# Fitting a nanobody to a cold-shock domain

This site on a cold-shock domain (CSD)-containing protein poses a mixed chemical problem. Its strands expose phenylalanines, while the surrounding loops carry lysines and other polar groups, so a binder meets greasy rings and hydrated charges side by side.

Target: MATGTMKKRVEGKDFRFITPDEGGNDLFSFKDAYPGETPEDKKKYMDDLNEGDKVSFDVEQSEKGPRAVDIKRAE

Starting nanobody: EVQLVESGGGVVQPGGSLRLSCVASRIDVRYRAMAWYRQTPGNQRDWLATIVLGIYIEYADSVKGRFTVSRDNAKNTVYLQMNSLRPEDTALYYCRDDNDDYWGQGTLVTVSS

Modelled complex:
């Protein structure tokens, strides 16, 4: 489990970036990695986070690159 | 400081093709949401395409099927292949790093008979 802060919104997109507290490149996150019962709830959760808000997450590695998953607001 | 340098613009007849390039410095395009926009005089910049990681690619409806975004990670370069060009595609074309709002200076595309 890792922590970081939300980067600014990219308006109209289904993704956001996270600045990891431990450093390194920004981490990509798709809306489906956020909490919610429906895709719309997940998107709303993602969009409601403000730049600088603290989050916790896991990092999923793939041949296409790393991404944040299981994202939750943290303190 | 981050620089994005667009090139490949020019004058082309309707139905023609152009490939635009965006060479980045001091960022790694592999880990960024890289996008293409265009602007006509007196209007806001219109989003055209975004590429993130090797698998997330999205296009505006107005260019879907005609434009293709791609990248070459070894050259730190993003491309926009524009086919079936129309006079309404005439604009100044910009590359953008959406992570941090870096913009290039633009490259002009003119489509006219």
């Amino acid at each position: 489990m890792a922590t970081g802060t939300m980067k600014k919104r990219v308006e109209g997109k289904d993704f956001r970036f996270i600045t990891p507290d431990e450093g390194g490149n920004d981490l990509f996150s798709f809306k489906d990695a956020y909490p919610g019962e429906t895709p719309e709830d997940k998107k709303k959760y993602m969009d409601d986070l403000n730049e600088g808000d603290k989050v916790s997450f896991d990092v999923e590695q793939s041949e296409k690159g790393p991404r944040a998953v299981d994202i939750k607001r943290a303190e | 400081e981050v620089q994005l340098v667009e090139s490949g613009g020019g004058v082309v007849q309707p139905g023609g093709s152009l490939r635009l390039s965006c060479v980045a410095s001091r960022i790694d395009v592999r880990y960024r949401a890289m996008a293409w926009y265009r602007q006509t005089p007196g209007n806001q910049r219109d989003w055209l395409a975004t590429i993130v990681l090797g698998i997330y690619i999205e296009y505006a409806d107005s260019v879907k099927g005609r434009f293709t975004v791609s990248r070459d990670n070894a050259k730190n370069t993003v491309y926009l292949q524009m086919n079936s060009l129309r006079p309404e595609d005439t604009a100044l074309y910009y590359c953008r790093d959406d992570n941090d709002d870096y913009w290039g200076q633009g490259t002009l595309v003119t489509v006219s008979s």

All structures and binding effects here are computed, and none has been tested at the bench. Mutations are always in the nanobody, and each mutant is compared with the parent sequence, the best design up to that point.

## CDR1, CDR2 and the aromatic face

The first mutant, A33->G/I55->L, has a far tighter predicted hold. In CDR2, L55 keeps isoleucine's contact with target K64 and also reaches F28. In CDR1, A33 lies against target F15 and F17, whereas glycine only grazes F17. Nearby, binder L53 moves from target F28 to P66, and binder V52 leaves F15. The loops may be settling better over the rings, though neither mutation can take sole credit. Both carry forward.

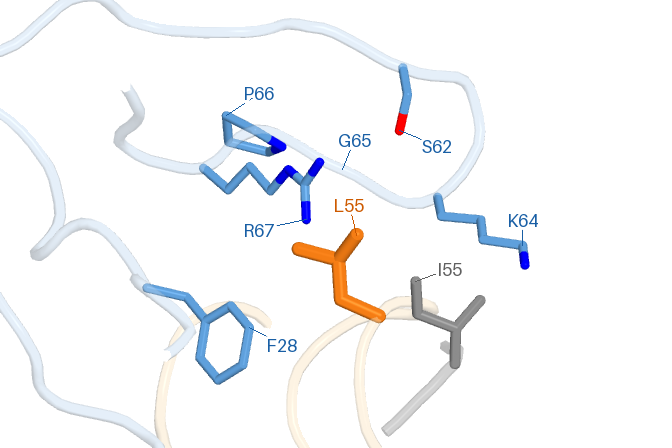
I55->L, with the old side chain gray, the new one orange, and target residues including F28 and K64 blue. These views use one predicted model apiece and draw its polar contacts as dashes; only those that persist from model to model count as bonds in the text.

My read on L53->N/N99->Q is a probable loss of predicted affinity. Position 53 trades packing against target G65 and P66 for a hydrogen bond to the K64 backbone, which may not repay desolvating an amide. In CDR3, Q99 keeps asparagine's contacts with target F17 and D26.

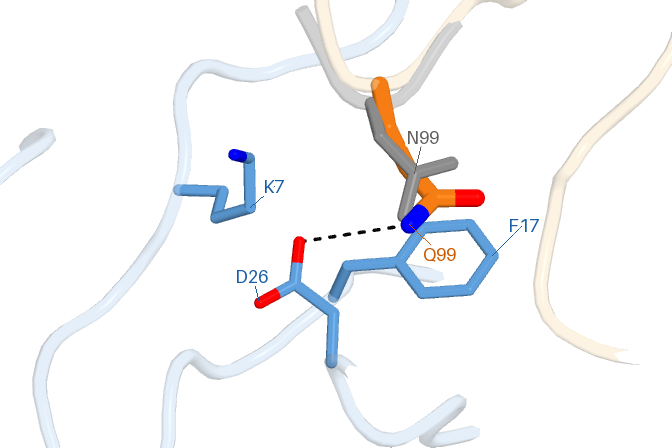
N99->Q beside target K7, F17 and D26.

## CDR3 and the basic loop

After D98->L/D101->L, the binder is predicted to hold more tightly than the parent sequence. L98 adds target F15 to the existing V10 contact, and L101 rests against K8, which aspartate only brushes in the parent. Binder N99 gains a backbone hydrogen bond to target K7, and binder L55 reaches G65, although L53 loses P66. Leucine plausibly suits this basic loop because much of a lysine is hydrocarbon. Both mutations stay.

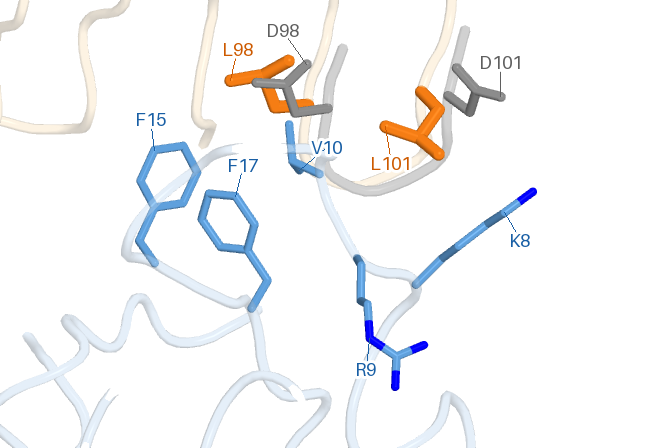
D98->L/D101->L beside target K8, V10 and F15.

## CDR2 and the rim of the site

Set against the parent sequence, V52->L/G54->D is computed to bind less well. L52 touches the same target rings as valine, F17 and F28. D54 loses glycine's backbone-to-backbone hydrogen bond with target K64, which looks like the likelier cost.

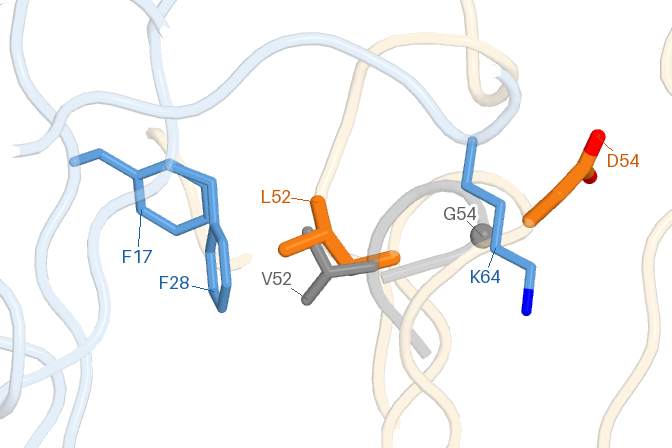
V52->L/G54->D beside target F17, F28 and K64.

With Y31->S/L53->Y, the predicted hold is tighter. Serine preserves the contact with target N25, while position 53 shifts from target G65 to P66. Aromatic rings often sit well on proline, although trimming residue 31 could also contribute. This becomes the parent sequence.

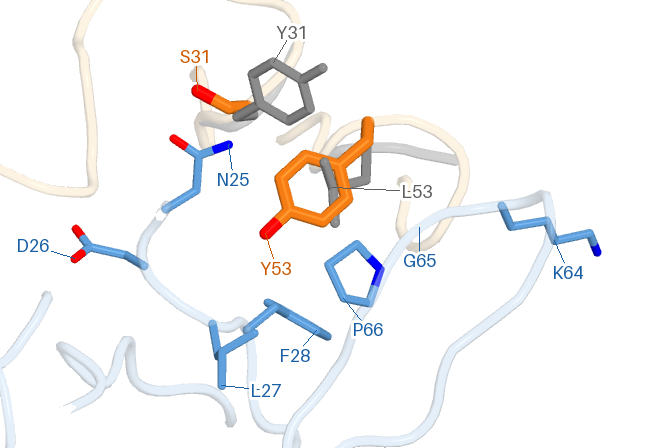
Y31->S/L53->Y beside target N25, G65 and P66.

## The central rings and their charged neighbors

I read Y56->F/D100->Y as a large loss in predicted affinity. F56 still meets target F15, F28 and F30, but Y100 gives up the salt bridge to K7, and binder Y53 slips off P66. I suspect the missing charge, without excluding a role for the hydroxyl at 56.

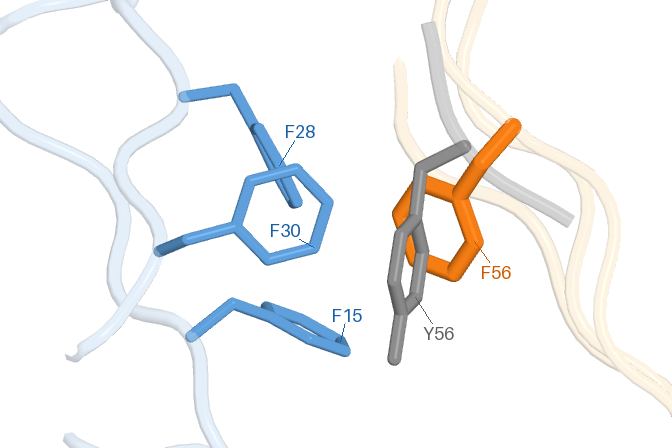
Y56->F beside target F15, F28 and F30.

After G33->F/D100->S, the binder is expected to hold far more loosely. Neither new residue can be placed reliably, so contacts cannot explain the result. Serine cannot replace the salt bridge to target K7, and a ring at 33 might crowd target F17.

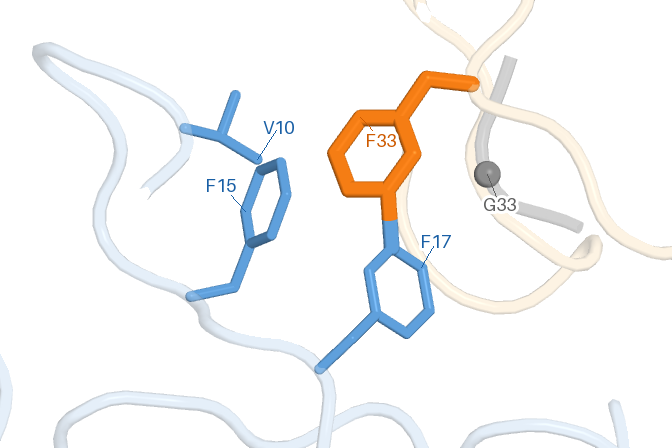
G33->F with target V10, F15 and F17.

Against the parent sequence, L98->F/L101->I shows far inferior modeled binding. The larger F98 reaches only leucine's partners, target V10 and F15, while the beta-branched I101 nearly loses K8. Binder Y53 picks up target F28 without rescuing the mutant. Shape seems to matter here as well as hydrophobicity.

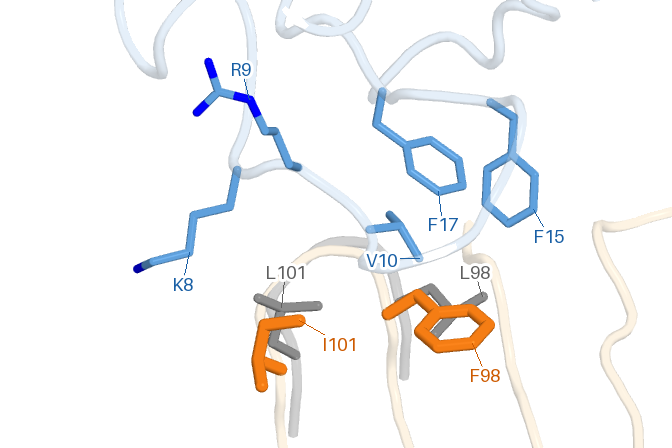
L98->F/L101->I beside target K8, V10 and F15.

For Y56->D/L101->R, the computed hold is much looser. D56 forms a salt bridge with target K64, and R101 keeps K8 while adding a salt bridge to E11 and a hydrogen bond to the R9 backbone. However, tyrosine's packing against target F15, F28 and F30 disappears, as do the links from binder L55 to G65 and N99 to K7. The new ion pairs apparently cannot pay for uncovering those rings.

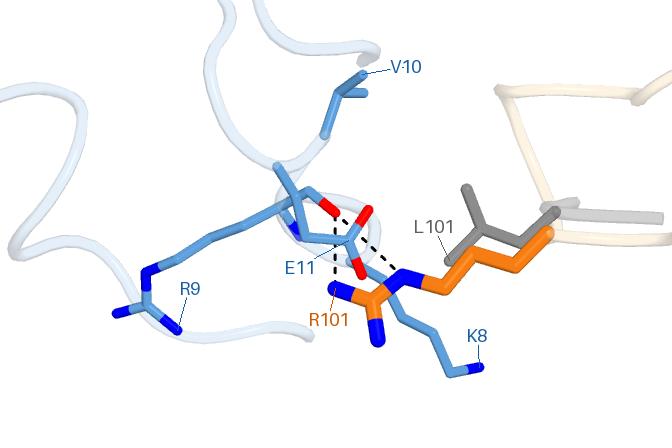
L101->R beside target K8, R9 and E11.

## The K64 loop and the F17 patch on the target

My read on Y53->R/G54->L is probably no real difference in predicted affinity. R53 maintains the contact with target P66. L54 retains the backbone hydrogen bond to target K64 and also leans on that residue, while binder L55 reaches R67. The added contacts bring no clear benefit, so the parent sequence stays.

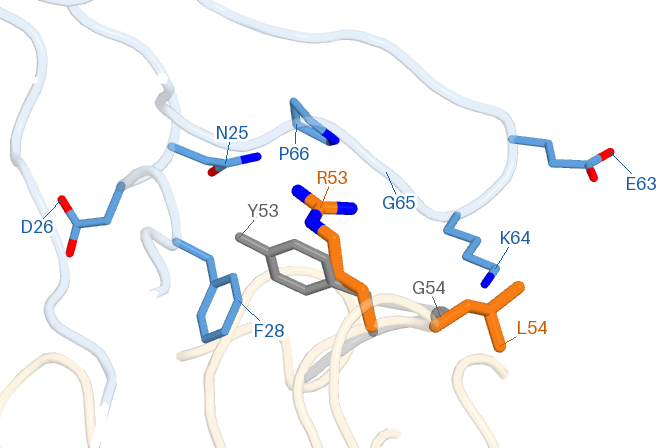
Y53->R/G54->L beside target K64, G65 and P66.

After G54->L/N99->A, the modeled grip is far weaker. L54 behaves as before, but alanine loses asparagine's packing on target F17 and its hydrogen bonds to K7 and D26. Binder Y53 also replaces L55 against target F28. Since L54 is tolerated in the previous mutant, A99 is the likelier cause.

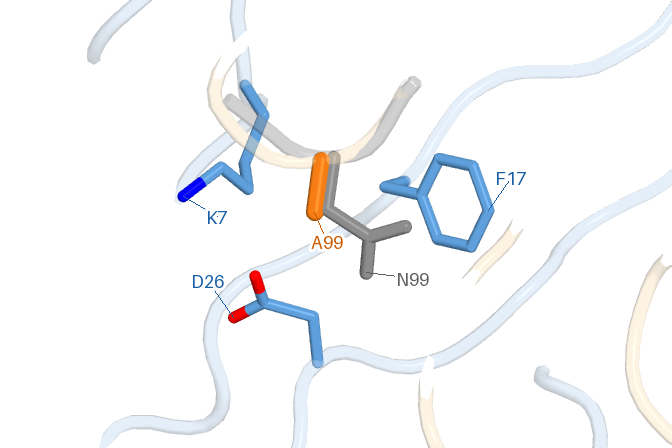
N99->A beside target K7, F17 and D26.

Compared with the parent sequence, L55->G/L98->E is predicted to bind much less well. Glycine abandons target F28 and G65 and scarcely reaches K64. E98 keeps target V10 but loses F15, and binder N99 loses its bond to K7. Both mutations strip nonpolar cover from the aromatic face, which probably explains the drop.

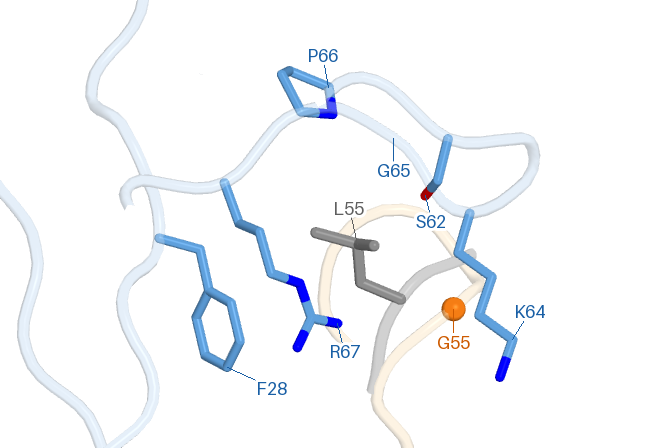
L55->G beside target F28, K64 and G65.

With L98->E/N99->Q, the expected hold is far looser. E98 again misses target F15. Q99 retains target F17 and D26 but lacks the backbone bond to K7, while binder Y53 gains F28. The K7 bond also vanishes in the previous E98 mutant, so glutamine need not be responsible.

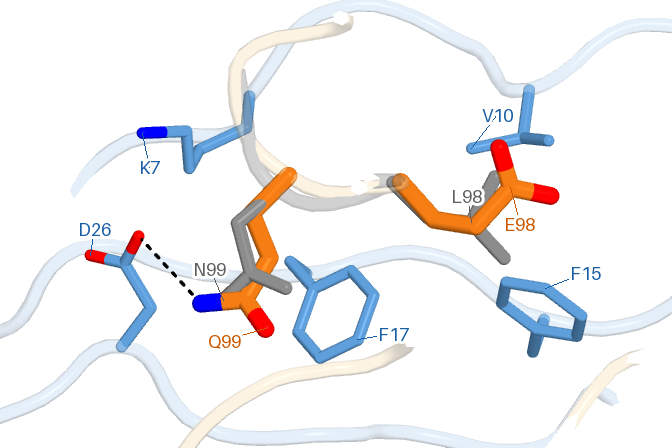
L98->E/N99->Q beside target K7, V10, F15, F17 and D26.

I read Y53->L/N99->R as a steep fall in predicted affinity. The modeled arrangement is too uncertain to assign new contacts. Earlier parents accommodate L53, so I suspect arginine fits poorly into asparagine's place among target K7, F17 and D26.

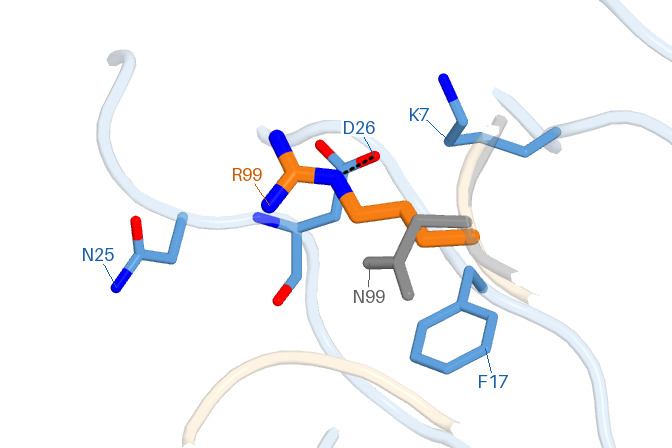
N99->R with target K7, F17 and D26.

After Y53->L/L98->D, the binder is computed to hold much more loosely. Both mutations restore starting residues. L53 only skims target P66, D98 keeps V10 but loses F15, and binder L55 leaves G65. Like glutamate, aspartate at 98 seems a poor partner for this nonpolar patch.

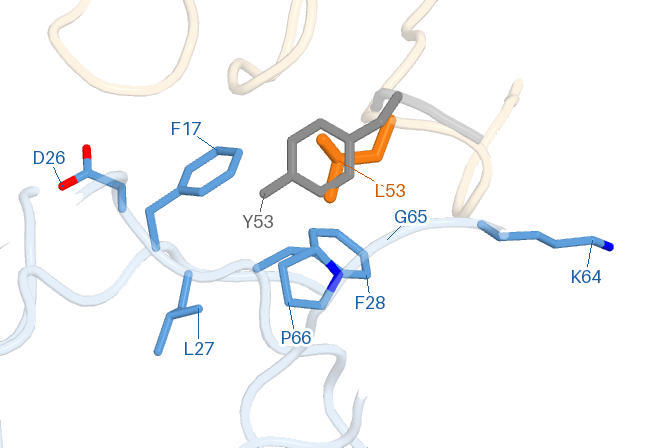
Y53->L beside target K64, G65 and P66.

## CDR2 between target F28 and K64

Set beside the parent sequence, G54->R/L55->T has inferior predicted binding. R54 loses the backbone hydrogen bond to target K64. T55 makes its own bond to that backbone but gives up F28 and G65. Binder Y53 gains packing on target F28 and a bond to its backbone, apparently too little to compensate.

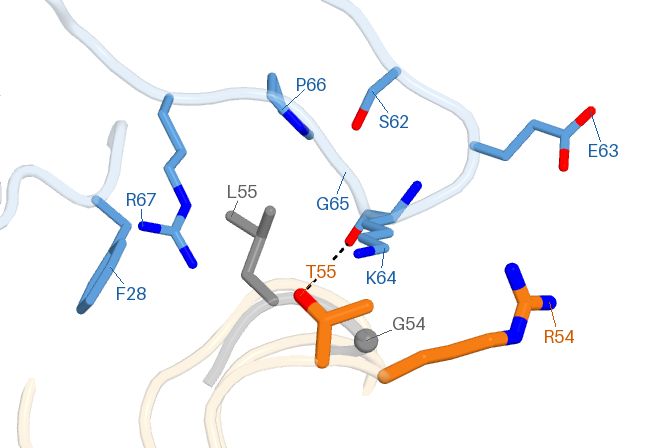
G54->R/L55->T beside target F28, K64 and G65.

For L55->H/N99->Y, the predicted hold is far weaker. Neither side chain has a trustworthy position, so the cause is unresolved. The mutations may disturb both leucine's seat on target F28 and asparagine's hydrogen bond to D26.

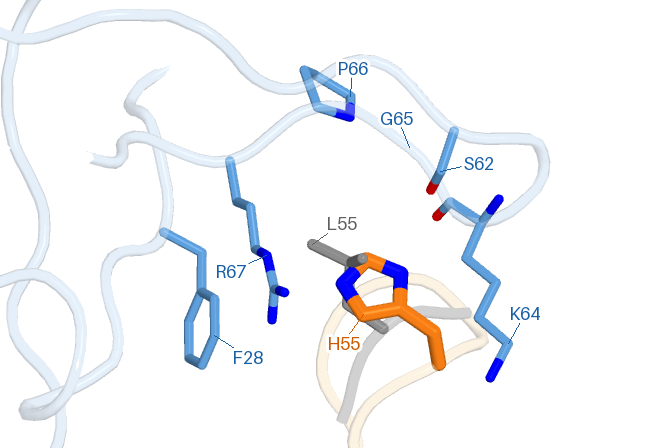
L55->H with target F28, K64 and G65.

My read on Y53->N/L55->A is a likely loss in computed affinity. N53 leaves target P66, A55 leaves F28 and G65, and both merely graze K64. These smaller side chains seem unable to fill the space along this loop.

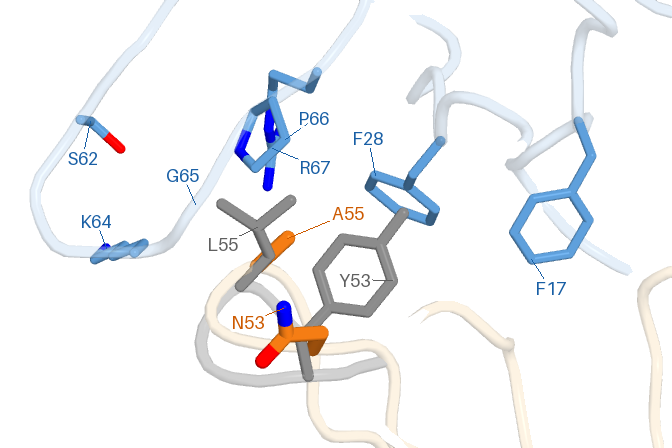
Y53->N/L55->A beside target F28, K64 and P66.

## The whole interface

The best design overall carries Y31->S/A33->G/L53->Y/I55->L/D98->L/D101->L. It is predicted to bind far better than the starting nanobody, and its interface is modeled with confidence.

Final sequence: EVQLVESGGGVVQPGGSLRLSCVASRIDVRSRGMAWYRQTPGNQRDWLATIVYGLYIEYADSVKGRFTVSRDNAKNTVYLQMNSLRPEDTALYYCRDLNDLYWGQGTLVTVSS

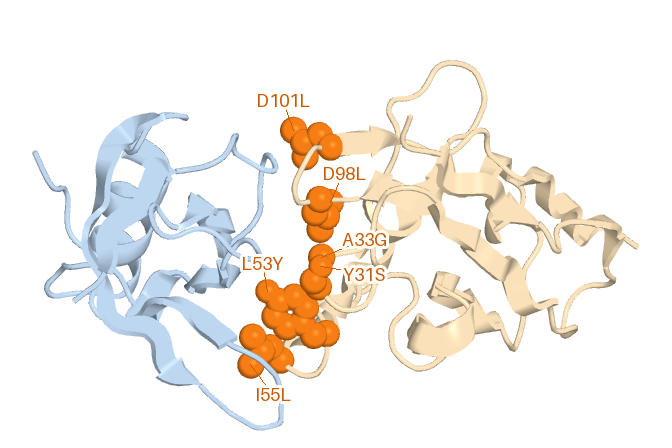
The final complex, with the target pale blue, the binder pale orange, and side chains that differ from the start as orange spheres.

Because mutations come in pairs, preferences at single positions remain inferences. In CDR2, the predictions favor an aromatic ring at 56 over target F15, F28 and F30, leucine at 55 between F28 and the K64 loop, and a residue such as tyrosine at 53 that reaches P66. Position 54 does best when it preserves the backbone bond to target K64, as glycine and leucine do. Small residues at 31 and 33 suit CDR1.

In CDR3, the predictions favor leucine at 98 against target V10 and F15, leucine at 101 along K8, asparagine at 99 bonding to K7 and D26, and aspartate at 100 paired with K7. They disfavor acids at 56 or 98, small or polar residues at 55, replacing N99 or D100, and trading cover of the target's phenylalanines for extra salt bridges.